# Fitting two helices to a VRR-NUC protein

How does a small protein cover a mostly nonpolar surface while accommodating the polar and charged groups along it? That is the problem posed by this site on a VRR-NUC domain-containing protein from Arthrobacter agilis, where aromatic rings and aliphatic side chains lie beside arginines and asparagines. The binder is a 63-residue miniprotein that meets the site with two helices.

Target sequence: MTRFPVLTAAEHRLKMCNAWSEQQLQDKVVQLAEELGWMTFHVYDSRRSNPGWPDLVLVHPVCRRLIIWELKSKNGRATPAQLTWLTALRNLGLNVGIKKPEDWASESIQRELAARADSTIEGTPSA

Starting binder: GEKEELKKAVIATLKAALDYLEDNNKNNHHHHHHHFFHFHSGDGKTIAAMRAAIKLAEEIFKE

Computed backbone of the complex, before any changes:
């Protein structure tokens, strides 16, 4: 208790990432995605036609992958409308989800973006 | 059925976003895309991404 905190590298990353705003998380995700060959865009029309639609769409034309994520800060919450949309989209077979700074700190986001396929059907742990 | 209507809503949502972007481009304003609306520099890359997303969603839905 009177010593320097004993944080692993992973625990330090989590603490640093949890301070990020939603925009800071988004900037990290988009930067890496572009480096890995993804194209990205933001759907901004939830108020008028599709309340709760996830904001970030990622397309990898070479790997033929489509990902649709809702990004949140550490304390951000998915609304009921967002959860309904995410559930429906997943049931259609789309790769969708909510991503938070902890998913960056754990490297889960990075592994998903680097993978050649969407699922872990091959037993590959998102790396 | 309900599943087919949801698929149509997904495609319509993506197409509406594409139409919105294309309308802004055609207006020939000195319009710069805000960081929140476009994560890439350049309108052409964003349009290509949206078209690719629509095509991939349609392919997934054929299964």
């Amino acid at each position: 208790m009177t010593r320097f905190p004993v944080l692993t590298a992973a625990e330090h990353r989590l603490k640093m990432c949890n301070a990020w705003s939603e925009q800071q998380l988004q900037d990290k995700v988009v930067q890496l995605a572009e480096e890995l060959g993804w194209m990205t865009f933001h759907v901004y029309d939830s108020r008028r036609s599709n309340p709760g639609w996830p904001d970030l769409v990622l397309v990898h034309p070479v790997c033929r992958r489509l990902i649709i994520w809702e990004l949140k800060s550490k304390n951000g919450r998915a609304t009921p409308a967002q959860l309904t949309w995410l559930t429906a989209l997943r049931n259609l077979g789309l790769n969708v989800g909510i991503k938070k700074p902890e998913d960056w700190a754990s490297e889960s986001i990075q592994r998903e973006l680097a993978a050649r396929a969407d699922s872990t059907i091959e037993g590959t742990p998102s790396a | 059925g309900e599943k087919e209507e949801l698929k149509k809503a997904v495609i319509a949502t993506l197409k509406a976003a594409l139409d919105y972007l294309e309308d802004n481009n055609k207006n020939n304003h000195h319009h710069h895309h805000h960081h929140f609306f476009h994560f890439h520099s350049g309108d052409g890359k964003t349009i290509a991404a949206m078209r690719a997303a629509i095509k991939l969603a349609e392919e997934i839905f054929k299964e």

All structures and binding effects here come from building and evaluating computer models, and none is measured. Each trial mutates the best design so far and is compared with it.

## The rim of the site

What happens when the binder receives K3Y and E59K together? K3, in helix 1, rests against target L92, while E59, in helix 2, forms a salt bridge with target R64.

Result: The pair is predicted to be severely damaging and is dropped. The model cannot place the binder with confidence. Lysine would put a positive charge near an arginine, a plausible cause, but the tyrosine may share the blame.

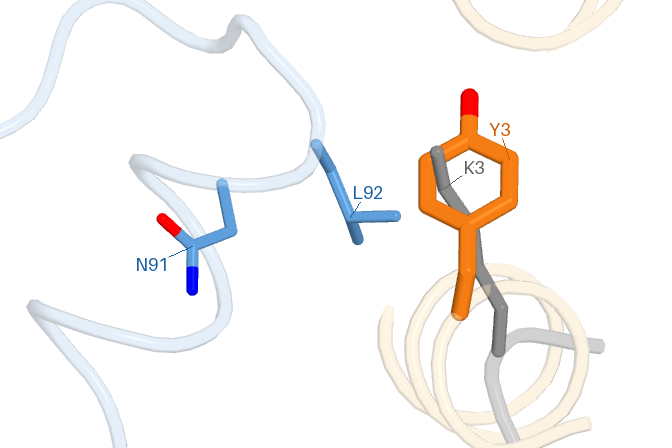
K3Y beside target N91 and L92, with the old side chain gray, the new one orange and target residues blue. Each close-up shows one of several predicted models, with close polar atoms joined by dashes; the text counts only contacts that most of the models share.

What does A52M do in helix 2, where the alanine only grazes target V59?

Result: Predicted affinity is higher, and M52 is kept. It packs against target V59 and P61, while binder L56 gains target R65 and binder I60 gains target G93. The long, flexible side chain probably fills unused nonpolar space, enough to outweigh binder K55 coming near the like charge of target R64.

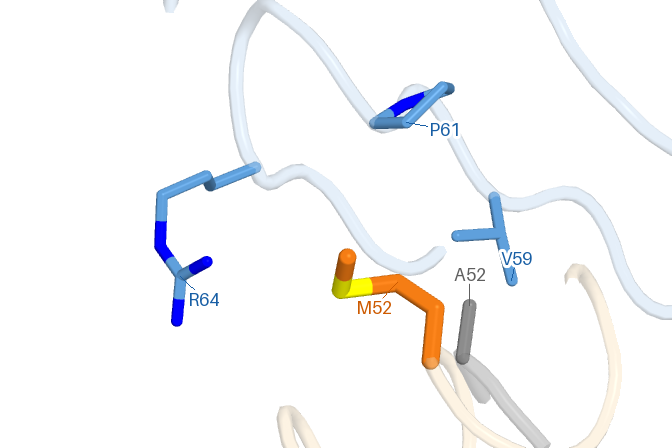
A52M with target V59, P61 and R64.

How about A9R with E63Q? Neither A9, in helix 1, nor E63, at the binder's tip, touches the target steadily.

Result: The modelled interface improves, and both mutations carry forward. R9 lies against target W85, while Q63 still has no steady partner. Arginine suits the face of an aromatic ring, though removing the glutamate's charge could also contribute.

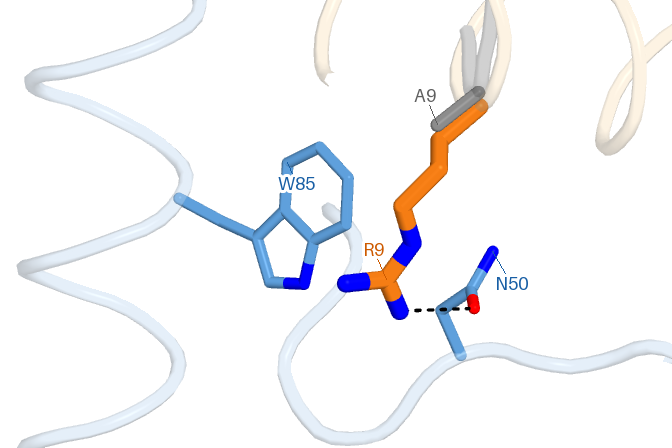
A9R with target N50 and W85.

## The face of helix 2

What follows from A49I, at an alanine that sits against target M39 and F41?

Result: By the model, this variant is less likely to bind, so A49 stays. The binder shifts, and I49 meets target M39, V59 and P61. Binder positions 49 and 53 both lose target F41, although binder F37 and H38 pick up target V43 and Y44. The branched side chain may be too bulky for the original seating.

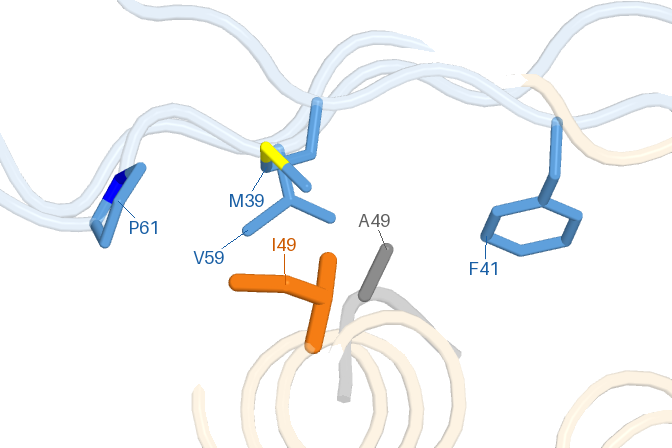
A49I among target M39, F41, V59 and P61.

Does I60T make a difference, given that the isoleucine covers target G93 and L94?

Result: The mutation is predicted to be tolerated, with no gain, and I60 remains. Threonine touches the same two residues, suggesting that a smaller, partly polar branch suffices here.

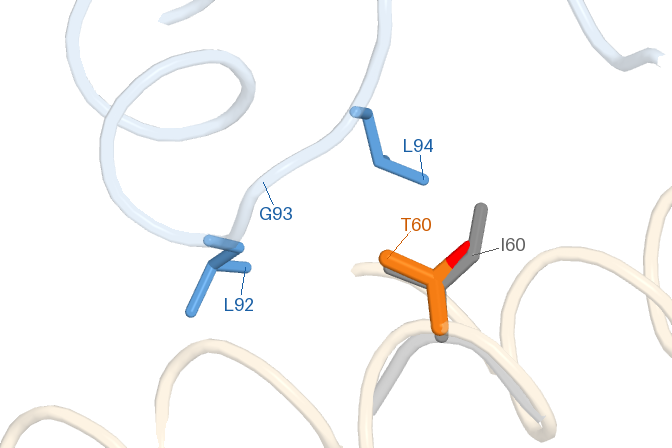
I60T beside target L92, G93 and L94.

And F61I next door, where the ring spans target L92 and L94?

Result: Predicted affinity is much lower, so F61 stays. Isoleucine holds target L92 but loses L94, and a new contact between binder V10 and target L92 does not compensate. The shorter side chain apparently cannot bridge both leucines.

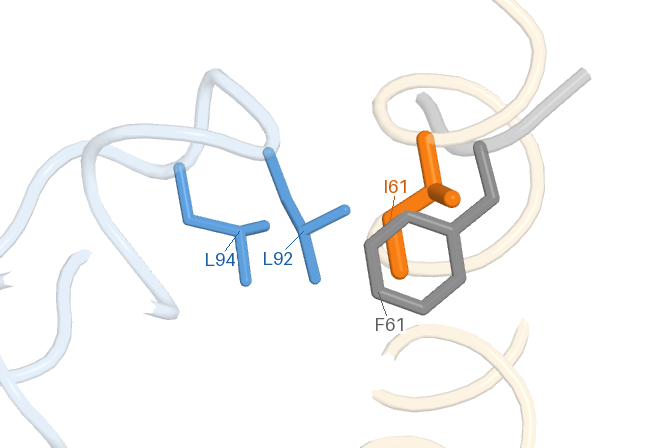
F61I with target L92 and L94.

What comes of combining A48P and L56A? A48 just brushes target M39, whereas L56 lies across target R64, R65 and L66.

Result: The modelled interface deteriorates sharply, and neither is kept. P48 still only brushes target M39, and A56 retains just target L66. Lost packing is one likely cost, and another is proline's tendency to disrupt a helix. This trial cannot separate them.

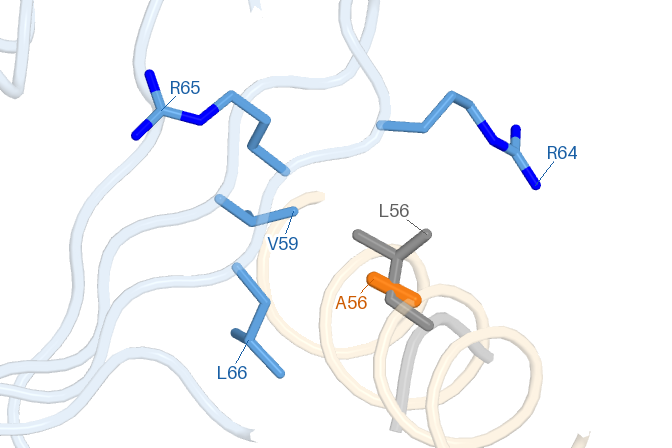
L56A with target V59, R64, R65 and L66.

## Around target W53 and the strands

What does T13F bring to helix 1? The threonine hydrogen-bonds to target N50 and packs against target W53.

Result: Predicted affinity is essentially unchanged, and T13 remains. Phenylalanine touches both residues without the hydrogen bond, so that bond seems replaceable by nonpolar contact.

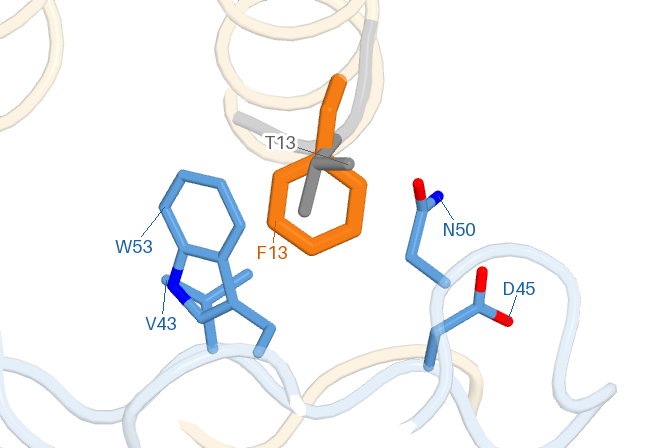
T13F among target V43, D45, N50 and W53.

Back in helix 2, how does A53F fare where the alanine meets target F41?

Result: It is predicted to be very harmful and is discarded. The ring reaches target V57, V59, L66 and I68, but no longer is F41 contacted from here. Binder A49 also loses target F41, and binder L56 loses target R65. A large ring probably wedges the helix away from its other partners, so more contacts at one residue need not help the whole.

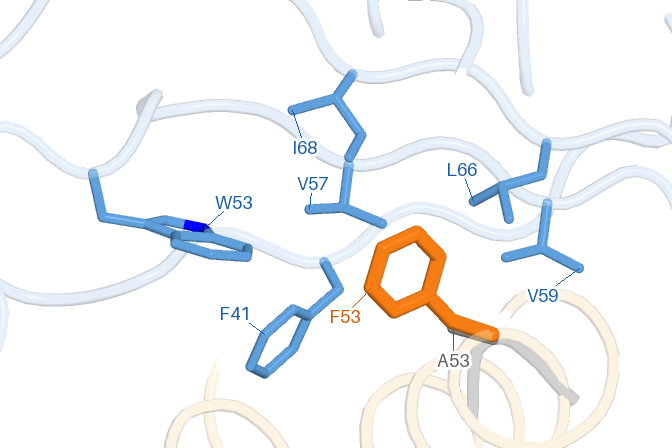
A53F among target F41, W53, V57, V59, L66 and I68.

What about T13V, which replaces the hydroxyl bonded to target N50 with a methyl, beside target W53?

Result: The design is more likely to bind, by the model, and V13 is adopted. It packs against target N50, W53 and W85, although binder A53 loses target F41. Since phenylalanine brings no gain here, the likely advantage is a compact nonpolar shape that fits between the tryptophans.

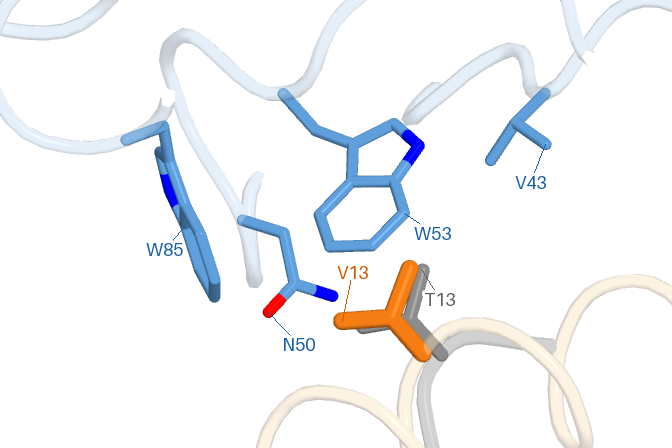
T13V with target V43, N50, W53 and W85.

What if M52F accompanies E59L? M52 covers target V59 and P61, and E59 pairs with target R64.

Result: Predicted affinity falls steeply, and both are dropped. No reliable binding arrangement emerges. As with the earlier pair containing E59K, the salt bridge is removed, which points to its importance. Yet E59 is never mutated alone, and a rigid ring might also fit poorly at 52.

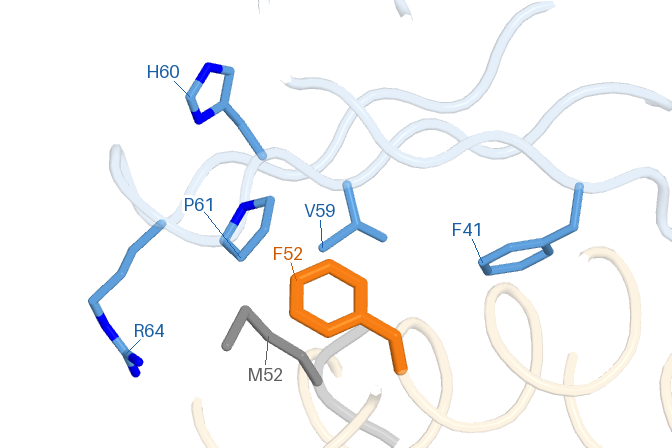
M52F, laid onto the earlier design's pose, with target F41, V59, H60, P61 and R64.

How do A17F and T46D act together? A17, in helix 1, scarcely reaches target V43, and T46, in helix 2, scarcely reaches target M39.

Result: The combination is predicted to be advantageous and carries forward. The binder shifts, with F17 against target V43 and W53, and D46 against target F41. Binder A49 adds target V59, and binder M52 adds target R64. The ring plausibly covers exposed nonpolar surface, but the gain could come from either mutation or from the new seating.

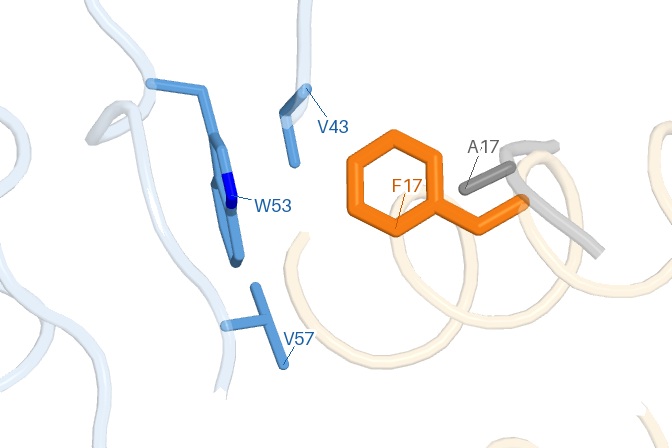
A17F with target V43, W53 and V57.

## The target's leucine patch

What is the effect of K3R with F61L? K3 leans on target L92, and F61 on target L92 and L94.

Result: The modelled interface deteriorates, and K3 and F61 stay. Both new residues keep the same partners, but binder A49 loses target V59 and binder M52 loses target R64. Taken with F61I, this suggests that an aromatic ring serves position 61 best, though R3 may contribute to the loss.

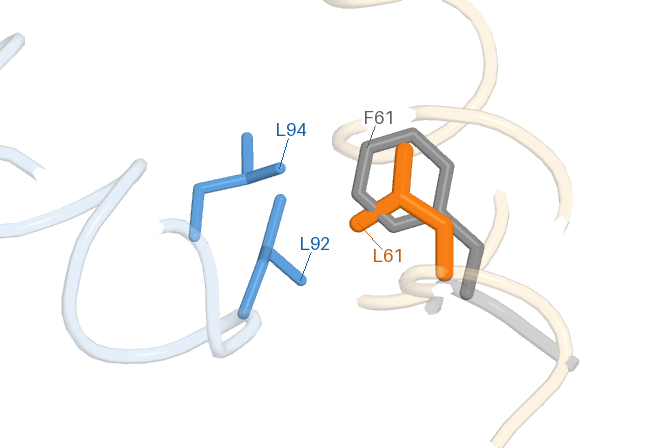
F61L beside target L92 and L94.

How does L6R behave in helix 1, where the leucine packs against target A88 and L92?

Result: By the model, the variant is far less likely to bind, so L6 is retained. The binder moves, and R6 only skims target A88, N91 and L92. Binder R9 loses target W85, and binder M52 loses target R64. A charged group that prefers water is probably a poor substitute for leucine on this nonpolar patch.

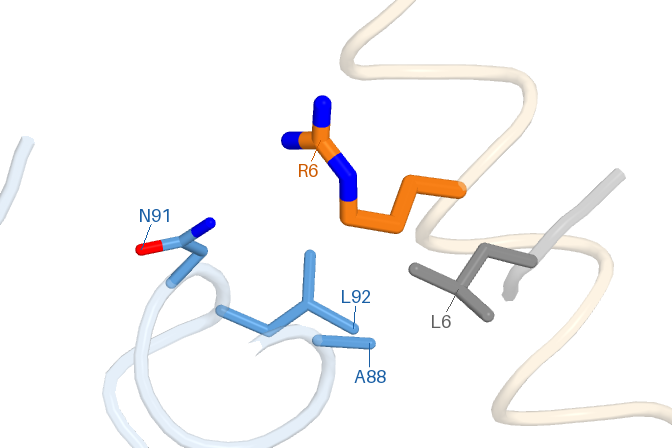
L6R with target A88, N91 and L92.

What about A57L in helix 2, where the alanine makes only faint contact with target L66 and L94?

Result: This mutation is predicted to be strongly damaging and is left out. L57 packs against both leucines and binder A53 regains target F41, but the binder shifts. Its L21, A49 and M52 lose target F41, V59 and P61, respectively. Faint contact evidently need not mean spare room, and leucine probably pushes the helix out of place.

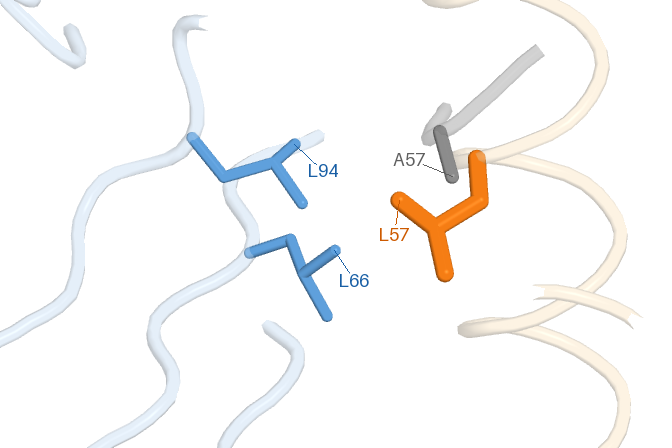
A57L with target L66 and L94.

## The binder's loop and target F41

Does H29Q matter, at a loop histidine with no steady target contact?

Result: It is predicted to be harmless but brings no benefit, so H29 stays. Glutamine also finds no lasting partner, as might be expected away from the interface.

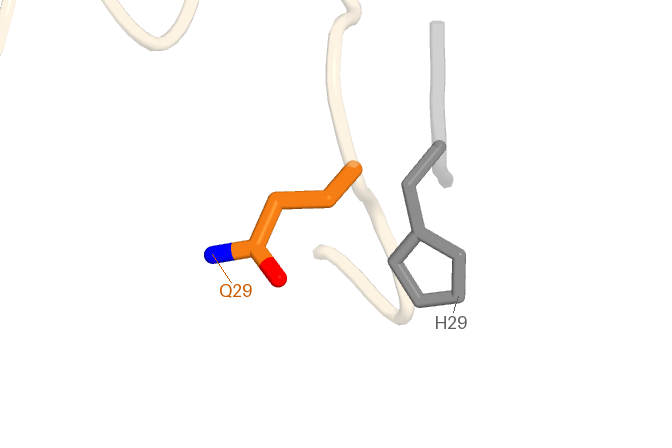
H29Q, with no target residue near enough to draw.

What does M50L change in helix 2, where methionine rests on target F41?

Result: Predicted affinity holds about level, and M50 remains. Leucine keeps target F41, suggesting that either nonpolar side chain will do. Binder A49, M52 and I60 lose target V59, R64 and G93, respectively, and the contacts do not explain why this costs so little.

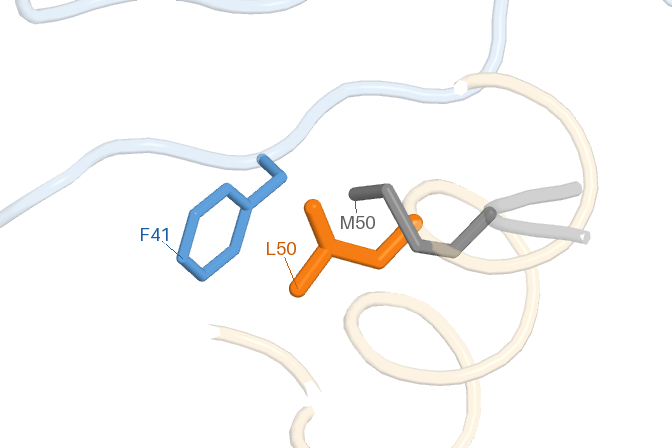
M50L beside target F41.

## The whole interface

The best design overall carries A9R, T13V, A17F, T46D, A52M and E63Q. Its interface is modelled with confidence, and it is predicted to bind far better than the starting design.

Final binder: GEKEELKKRVIAVLKAFLDYLEDNNKNNHHHHHHHFFHFHSGDGKDIAAMRMAIKLAEEIFKQ

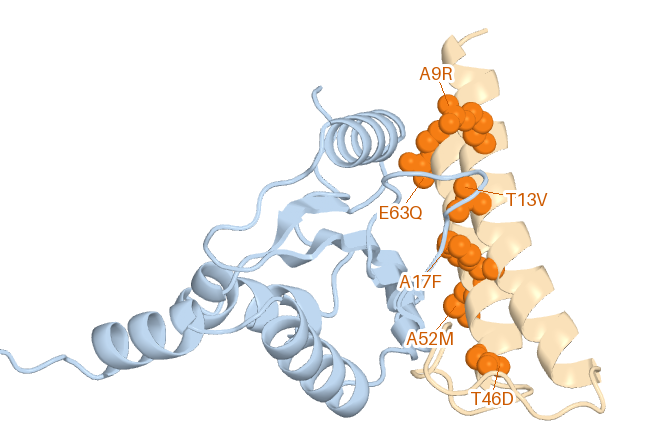
The final complex, with the target pale blue, the binder pale orange and side chains that differ from the start as orange spheres.

What, then, does this target want? On the binder's helix 1, the predictions favor leucine at 6 against target A88 and L92, and compact valine at 13 between target W53 and W85. They also favor R9 on target W85 and F17 on target V43 and W53, although each arrives with a second mutation.

On helix 2, they favor flexible methionine at 52 over target V59 and P61, and phenylalanine at 61 across target L92 and L94. Paired mutations argue less firmly for keeping L56 over target R64 to L66 and the salt bridge from E59 to target R64. Binder position 50 accepts methionine or leucine on target F41, and position 60 accepts isoleucine or threonine.

The models argue against arginine at binder position 6, an aliphatic replacement for F61, and bulky substitutes for the alanines at 49, 53 and 57. Added nonpolar bulk appears to help where it fills a gap, while small side chains are favored where helix 2 already lies close to the target.